Designing a minibinder for arsenate reductase ArsC

The target is arsenate reductase ArsC from Hyphomicrobiales.

Target sequence: MAGRTSSTRTKPGQQVPRIFNVLFLCRANSARSIMAESILRKMAPMRFAAFSAGNLPASAVHPMTLATLQKMDCPIENLRPKSWDEFKGLNRVAMDFVFTVCDTLTGEQCPSWPGQPFTAHWAIDDPTLVEGSELQRLAAFRRAADAIANRLSVFTALPIESIDRMSLQTQLRAIGNNPS

Starting binder sequence: QSASEEARRARLRARLRRLKREYREGKEQLKKADPGNELMRYYLRQAARFLKRQIEKVKRKLQ

Structure prediction before any mutation:
């Protein structure tokens, strides 16, 4: 058992990143994947470097995404839709985790990602499809953000530094099916 | 009502301690970061700015 005053980073011969890189994917990269990036940055800024992308990026982050994140005190600086091409290729940041957060992307071929990340599908209902008053639509965005936050709470509680690869993959898939 | 306010202040103090710890860790990692790793250095600066703002918000709620 390591003492409380000693560093926990002293395992010789292990080259595991101190901060894990996490990429969230959705088609437009304007709502759900942006929410996931921002919420994870708030939850565990010194454990995870969060990114997001899409295969058909929108021109801007949805205004209700930004409004929802601001009310949750999540960081909103430099959030932008971006193509997943920014993360492909050998000279790109190697991802440790890649999560799809919308249902439409699971039927599409994702590119190979450098670093052979863990992957899982964490489908979240598309809040942009909810019709109604502004209040009803904002409530849909908040429900999506809460669903994402619940999955991320389970994820960030996992002992990812010590769990074996197969057990981790199993638990990551389970989060998509039962986020509480 | 007094027990509920006491619990709220205790949660805020616990959050403040965690935020301060993370802020110190981020500053330390930034000192150790390879000067050529611009992506990680950028991320650490953004994380530190966010943590500092959160610390100030929690301090205001405890006044």
């Amino acid at each position: 058992m390591a003492g409380r005053t000693s560093s926990t980073r002293t395992k010789p011969g292990q080259q595991v990143p101190r901060i894990f890189n996490v990429l969230f994917l959705c088609r437009a990269n304007s709502a759900r994947s942006i929410m996931a990036e921002s919420i994870l940055r708030k939850m565990a800024p010194m454990r995870f470097a969060a990114f997001s992308a899409g295969n058909l990026p929108a021109s801007a982050v949805h205004p209700m995404t930004l409004a929802t994140l601001q009310k949750m005190d999540c960081p909103i600086e430099n959030l932008r839709p971006k193509s997943w091409d920014e993360f492909k290729g050998l000279n790109r940041v190697a991802m440790d985790f890649v999560f799809t957060v919308c249902d439409t992307l699971t039927g599409e071929q994702c590119p190979s990602w450098p670093g052979q990340p863990f992957t899982a599908h964490w489908a979240i209902d598309d809040p942009t499809l909810v019709e109604g008053s502004e209040l009803q639509r904002l409530a849909a965005f908040r429900r999506a953000a809460d669903a994402i936050a619940n999955r991320l709470s389970v994820f960030t509680a996992l002992p990812i530094e010590s769990i074996d690869r197969m057990s981790l993959q199993t638990q990551l898939r389970a989060i998509g099916n039962n986020p509480s | 009502q007094s027990a509920s306010e006491e619990a709220r202040r205790a949660r805020l103090r616990a959050r403040l301690r965690r935020l301060k710890r993370e802020y110190r860790e981020g500053k330390e990692q930034l000192k150790k970061a390879d000067p050529g790793n611009e992506l990680m250095r950028y991320y650490l600066r953004q994380a530190a700015r966010f943590l500092k703002r959160q610390i100030e918000k929690v301090k205001r709620k405890l006044q």

Every structure and binding outcome described here is a computational prediction, and none has been measured.

What happens with K57Y, in the binder's second helix? The candidate scores far below the starting design, which remains the incumbent. K57 forms a salt bridge with the target's D73, and with tyrosine in its place the model cannot dock the binder with confidence. Tyrosine is bulky and uncharged, so the lost charge pairing is a likely cause, though its shape may also be a problem.

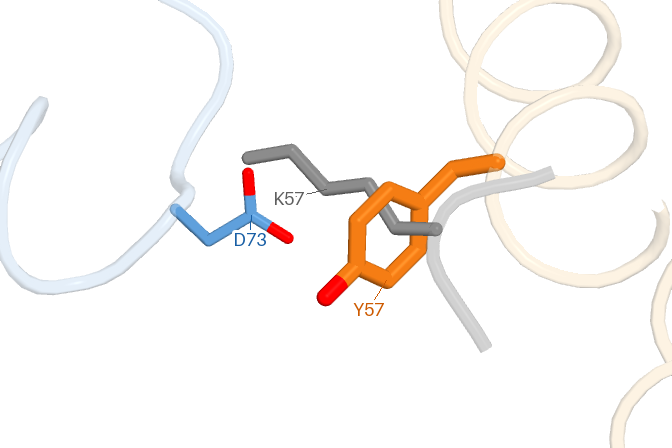
K57Y near the target's D73, with the old side chain in gray, the new one in orange and target residues in blue. In every panel, a dashed line is a polar contact in that particular model; a bond that most other predictions lack is treated as absent in the text.

How does E22V, in the first helix, fare? It ranks lower than the incumbent and is dropped. E22 only grazes the target's P45 and M46, whereas valine packs against M46, as the binder's A47 now does too. These added contacts do not explain the decline. One possibility is that valine, which branches close to the backbone, suits a helix less well than glutamate.

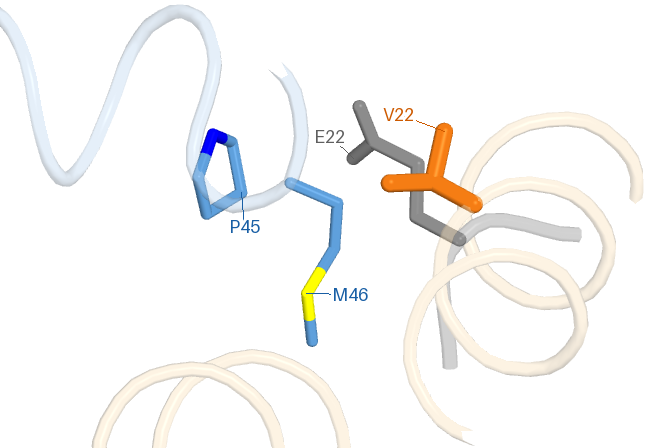
E22V with the target's P45 and M46.

What does L51Y do in the second helix? By the model, this candidate is far less likely to bind, so leucine stays. L51 rests against the target's P45, a nonpolar ring in a loop, and the tyrosine version yields no reliable complex. The space there may fit leucine but not a longer, rigid ring tipped with a hydroxyl.

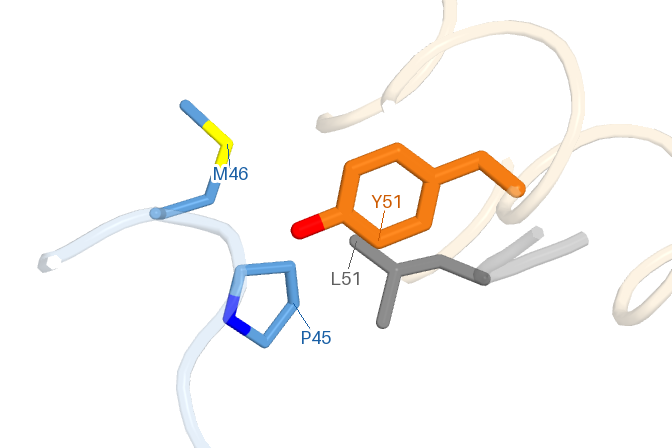
L51Y beside the target's P45 and M46.

How does Y43I, also in the second helix, compare? It underperforms the incumbent in silico and is not kept. Y43 hydrogen-bonds to the target's backbone at P45 and F48 while packing against the target's A49. Isoleucine keeps the A49 contact and also meets the target's F51, but its side chain cannot form hydrogen bonds. Nonpolar packing alone apparently does not replace what tyrosine provides.

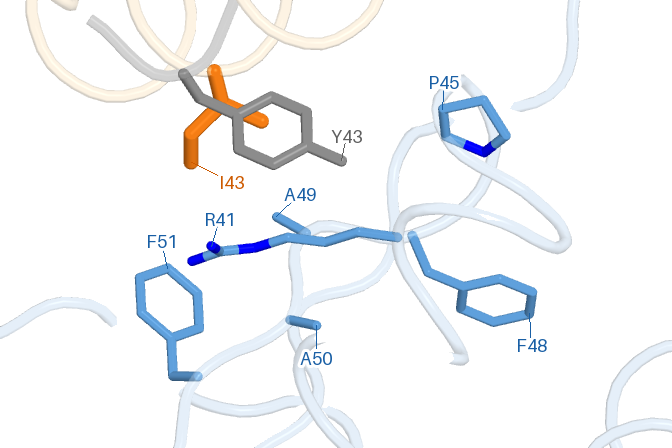
Y43I among the target's R41, P45, F48, A49, A50 and F51.

What comes of R49L, further along that helix? The calculation favors it, and the candidate becomes the incumbent. Neither arginine nor leucine at this position makes lasting contact with the target, although the binder's M40 now packs against the target's A49. Any effect is presumably indirect, perhaps a small shift in how the helix sits or the removal of a positive charge from a binder that has many.

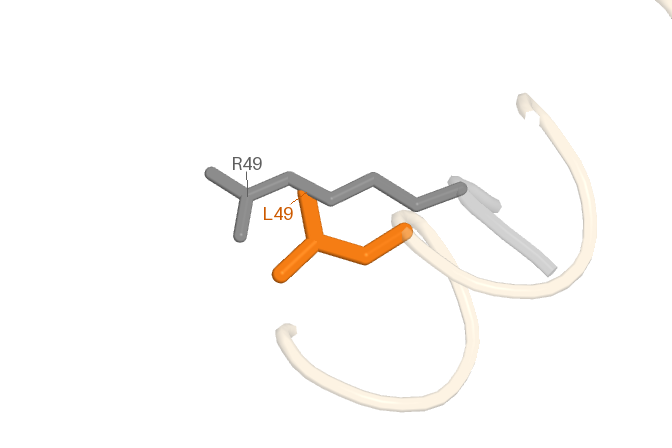
R49L, with no target residue close enough to be drawn.

With L49 in place, what does F50Y do? It scores above the incumbent and is carried forward. F50 packs against the target's K42 and P75. Tyrosine keeps both, adds packing with the target's C74 and hydrogen-bonds to the backbone of the target's D73. Elsewhere, the binder's E25 settles against the target's M46. The mutation probably helps because it preserves the aromatic ring while offering a hydroxyl to the backbone of a nearby loop.

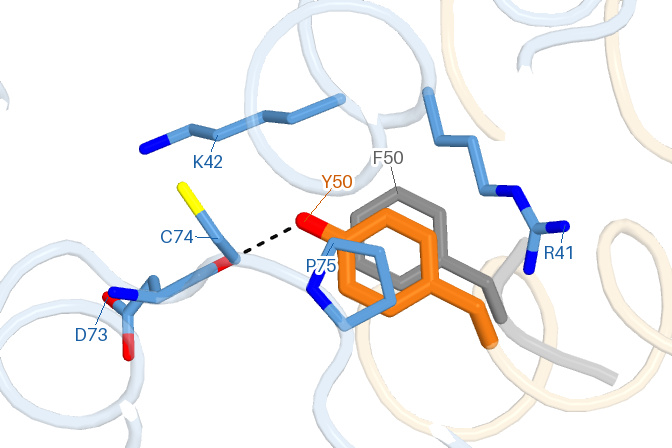
F50Y with the target's R41, K42, D73, C74 and P75.

Does E25L, in the first helix, change the ranking? The candidate ranks about level with the incumbent, so E25 is retained. Glutamate and leucine both pack against the target's M46. Leucine might seem the natural partner for a methionine, but the carbon stem of glutamate appears to serve just as well.

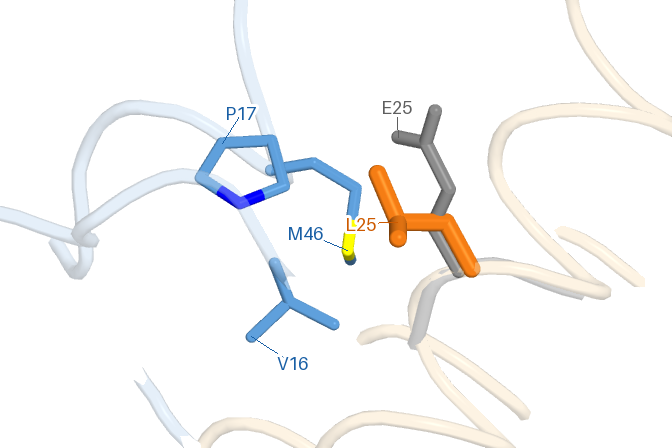
E25L near the target's V16, P17 and M46.

What is the effect of A47M, in the second helix? This candidate outperforms the incumbent in silico and replaces it, so the binder now carries R49L+F50Y+A47M. A47 only brushes the target's M46, while methionine reaches the target's R41 and P45. A long, flexible, nonpolar side chain plausibly fills room that alanine leaves empty. The gain comes even though the binder's Y50 loses its packing against the target's K42.

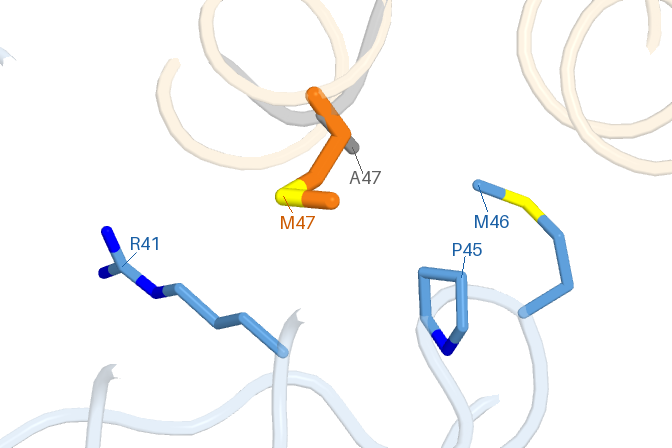
A47M with the target's R41, P45 and M46.

How does R53M, in the same helix, turn out? It scores about the same as the incumbent and is not adopted. In the starting design R53 forms a salt bridge with the target's E77, but in the incumbent it only packs against that residue. Methionine has no persistent contact with the target, so the packing it gives up seems to be worth little.

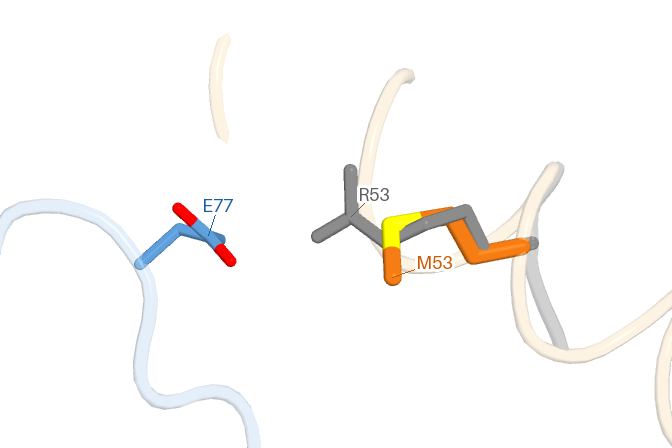
R53M near the target's E77.

What about G26D, in the first helix? The calculation strongly disfavors it, and glycine stays. G26 sits just within reach of the target's M46, and with aspartate there the model finds no convincing binding arrangement. Glycine has no side chain, so aspartate probably brings both bulk and charge into a tight spot beside a nonpolar residue. This candidate cannot show which of the two matters more.

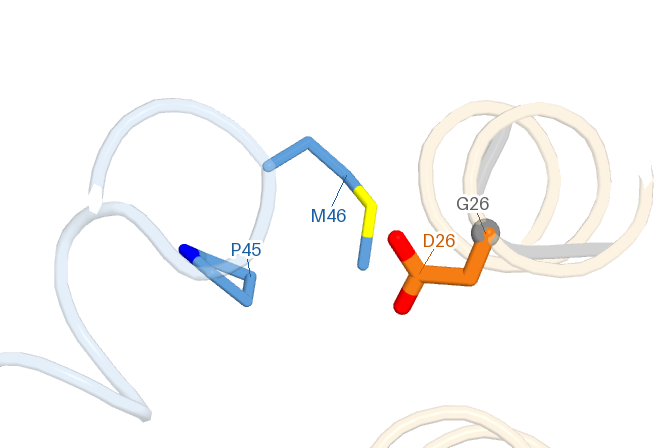
G26D, laid onto the earlier design's pose, with the target's P45 and M46.

Where does R53Q, in the second helix, rank? It is roughly tied with the incumbent, which keeps its arginine. Glutamine, like methionine, fails to hold the contact that R53 makes with the target's E77. Since a polar and a nonpolar replacement both leave the outcome much the same, this binder position appears to contribute little at this stage.

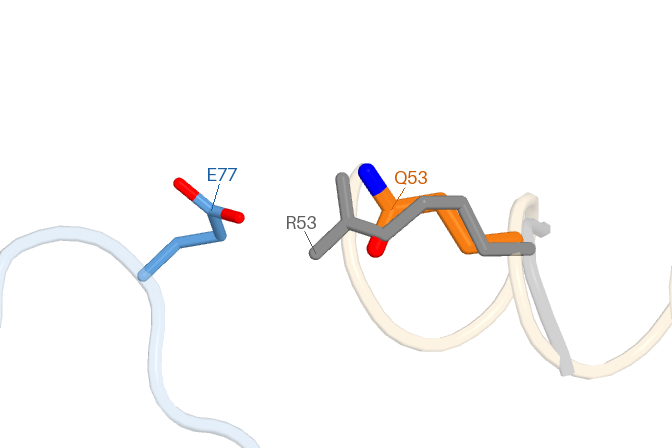
R53Q near the target's E77.

What follows from L44Q, in the same helix? The candidate is much less likely to bind, by the model, and is discarded. L44 packs against the target's M46, and the glutamine version has no dependable placement on the target. The two side chains are of broadly similar size, which points to polarity as the likely problem: an amide pressed against methionine gives up water without gaining a good hydrogen-bond partner.

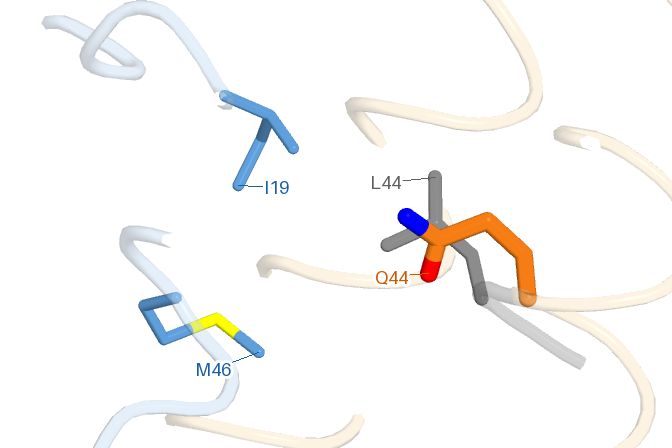
L44Q with the target's I19 and M46.

Does R15K, in the first helix, make a difference? The score is essentially unchanged, and R15 remains. The arginine lies close to the target's K42, putting like charges near each other, while lysine makes no consistent contact with the target. Ending that close approach brings no clear benefit, perhaps because flexible, exposed side chains can easily move apart.

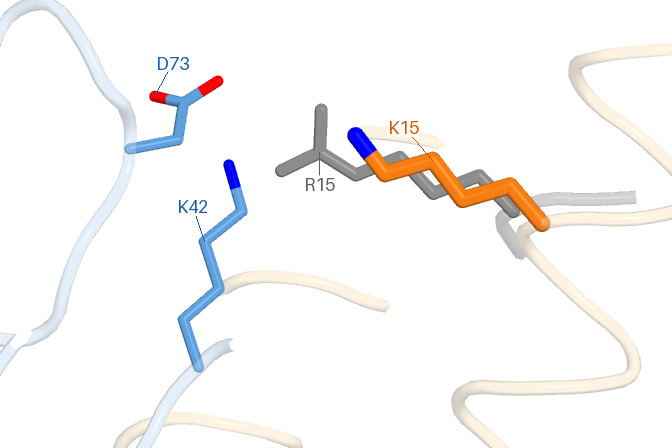
R15K near the target's K42 and D73.

How does the model treat Y43R, in the second helix? It ranks far lower than the incumbent, so tyrosine is kept. By now Y43 packs against the target's R41, A49 and F51 and still hydrogen-bonds to the target's backbone at P45 and F48. With arginine, no trustworthy complex emerges. Arginine can donate hydrogen bonds, but it lacks the aromatic ring and would bring a positive charge into a largely nonpolar site near the target's R41.

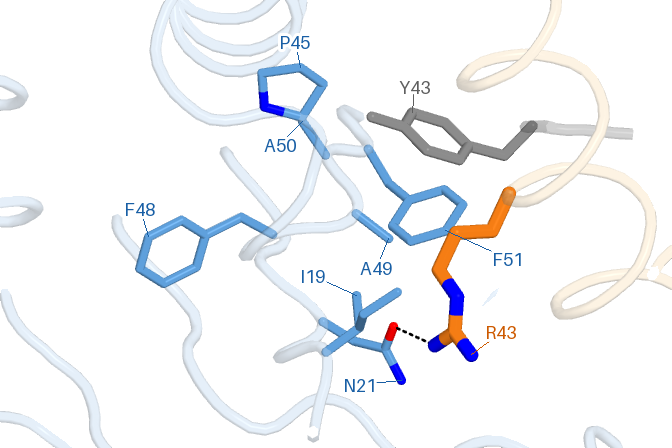
Y43R among the target's I19, N21, P45, F48, A49, A50 and F51.

And what does Y43Q do at the same position? It underperforms by a wide margin in silico, leaving the incumbent in place. The model cannot settle on a complex, so no new contacts can be compared with the packing and backbone hydrogen bonds of Y43. Glutamine is uncharged, so charge alone cannot account for the results here. Taken with isoleucine and arginine, it suggests that the site needs both a broad packing surface and a polar tip at the right distance.

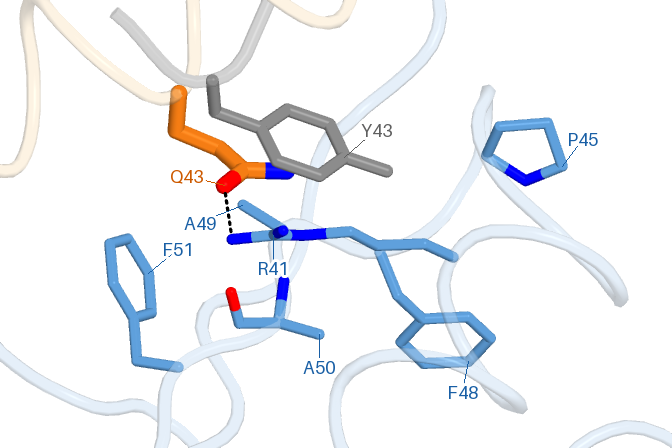
Y43Q among the target's R41, P45, F48, A49, A50 and F51.

What does A7E do, near the start of the first helix? The calculation has no clear preference, and the incumbent keeps A7. Neither alanine nor glutamate stays in touch with the target. A position away from the interface can apparently take a negative charge with little effect on predicted binding.

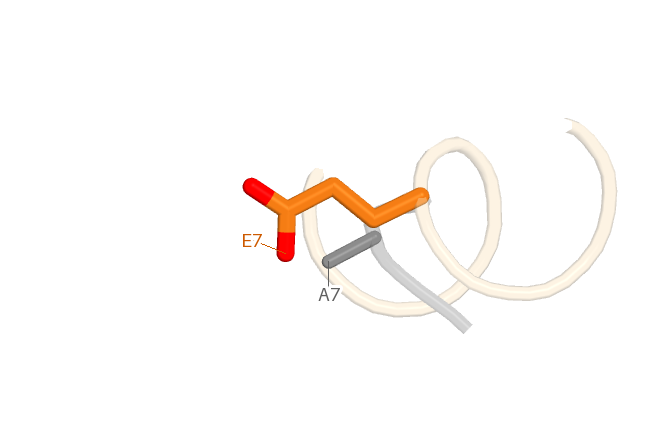
A7E, with no target residue near enough to be shown.

How does E25D, in the same helix, perform? It scores on a par with the incumbent and is not taken up. Aspartate packs against the target's M46, just as glutamate and leucine do. This contact seems tolerant of both length and charge, unlike the neighboring binder position 26, where the same aspartate carries a large penalty.

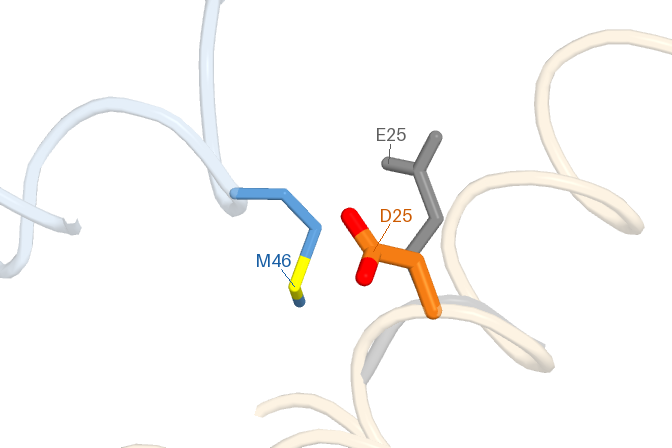
E25D beside the target's M46.

The best design overall carries A47M+R49L+F50Y. It ranks far higher than the starting design, and its interface is predicted with confidence.

Final binder sequence: QSASEEARRARLRARLRRLKREYREGKEQLKKADPGNELMRYYLRQMALYLKRQIEKVKRKLQ

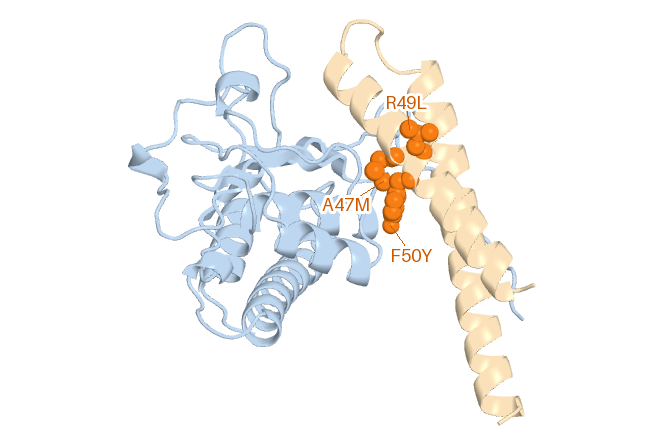
The whole final complex, with the target in pale blue, the binder in pale orange and the side chains that differ from the start as orange spheres.

For this target, the predictions favor a binder whose second helix combines nonpolar packing with well-placed polar groups. They favor tyrosine at binder position 43, packing against the target's R41, A49 and F51 and hydrogen-bonding to the backbone of P45 and F48. They favor another tyrosine at position 50, against the target's C74 and P75 with a hydrogen bond to the D73 backbone, and lysine at position 57 to pair with the charge of D73.

Around the target's P45 and M46, the calculation prefers nonpolar side chains of suitable size: leucine at binder positions 44 and 51 and methionine at 47, with glycine leaving room at 26. Leucine at 49 is favored too, without direct contact. The binder's L39 and M40 extend the packing across the target's I19, A49, F51, F87 and V93, while its Q46 hydrogen-bonds to the target's N78, though none of these three binder positions is tested by mutation.

Binder positions 7, 15, 25 and 53 tolerate the replacements tried. The predictions argue against isoleucine, arginine or glutamine at 43, valine at 22, tyrosine at 51 or 57, and above all against bringing charge or polarity close to the target's M46 through aspartate at 26 or glutamine at 44.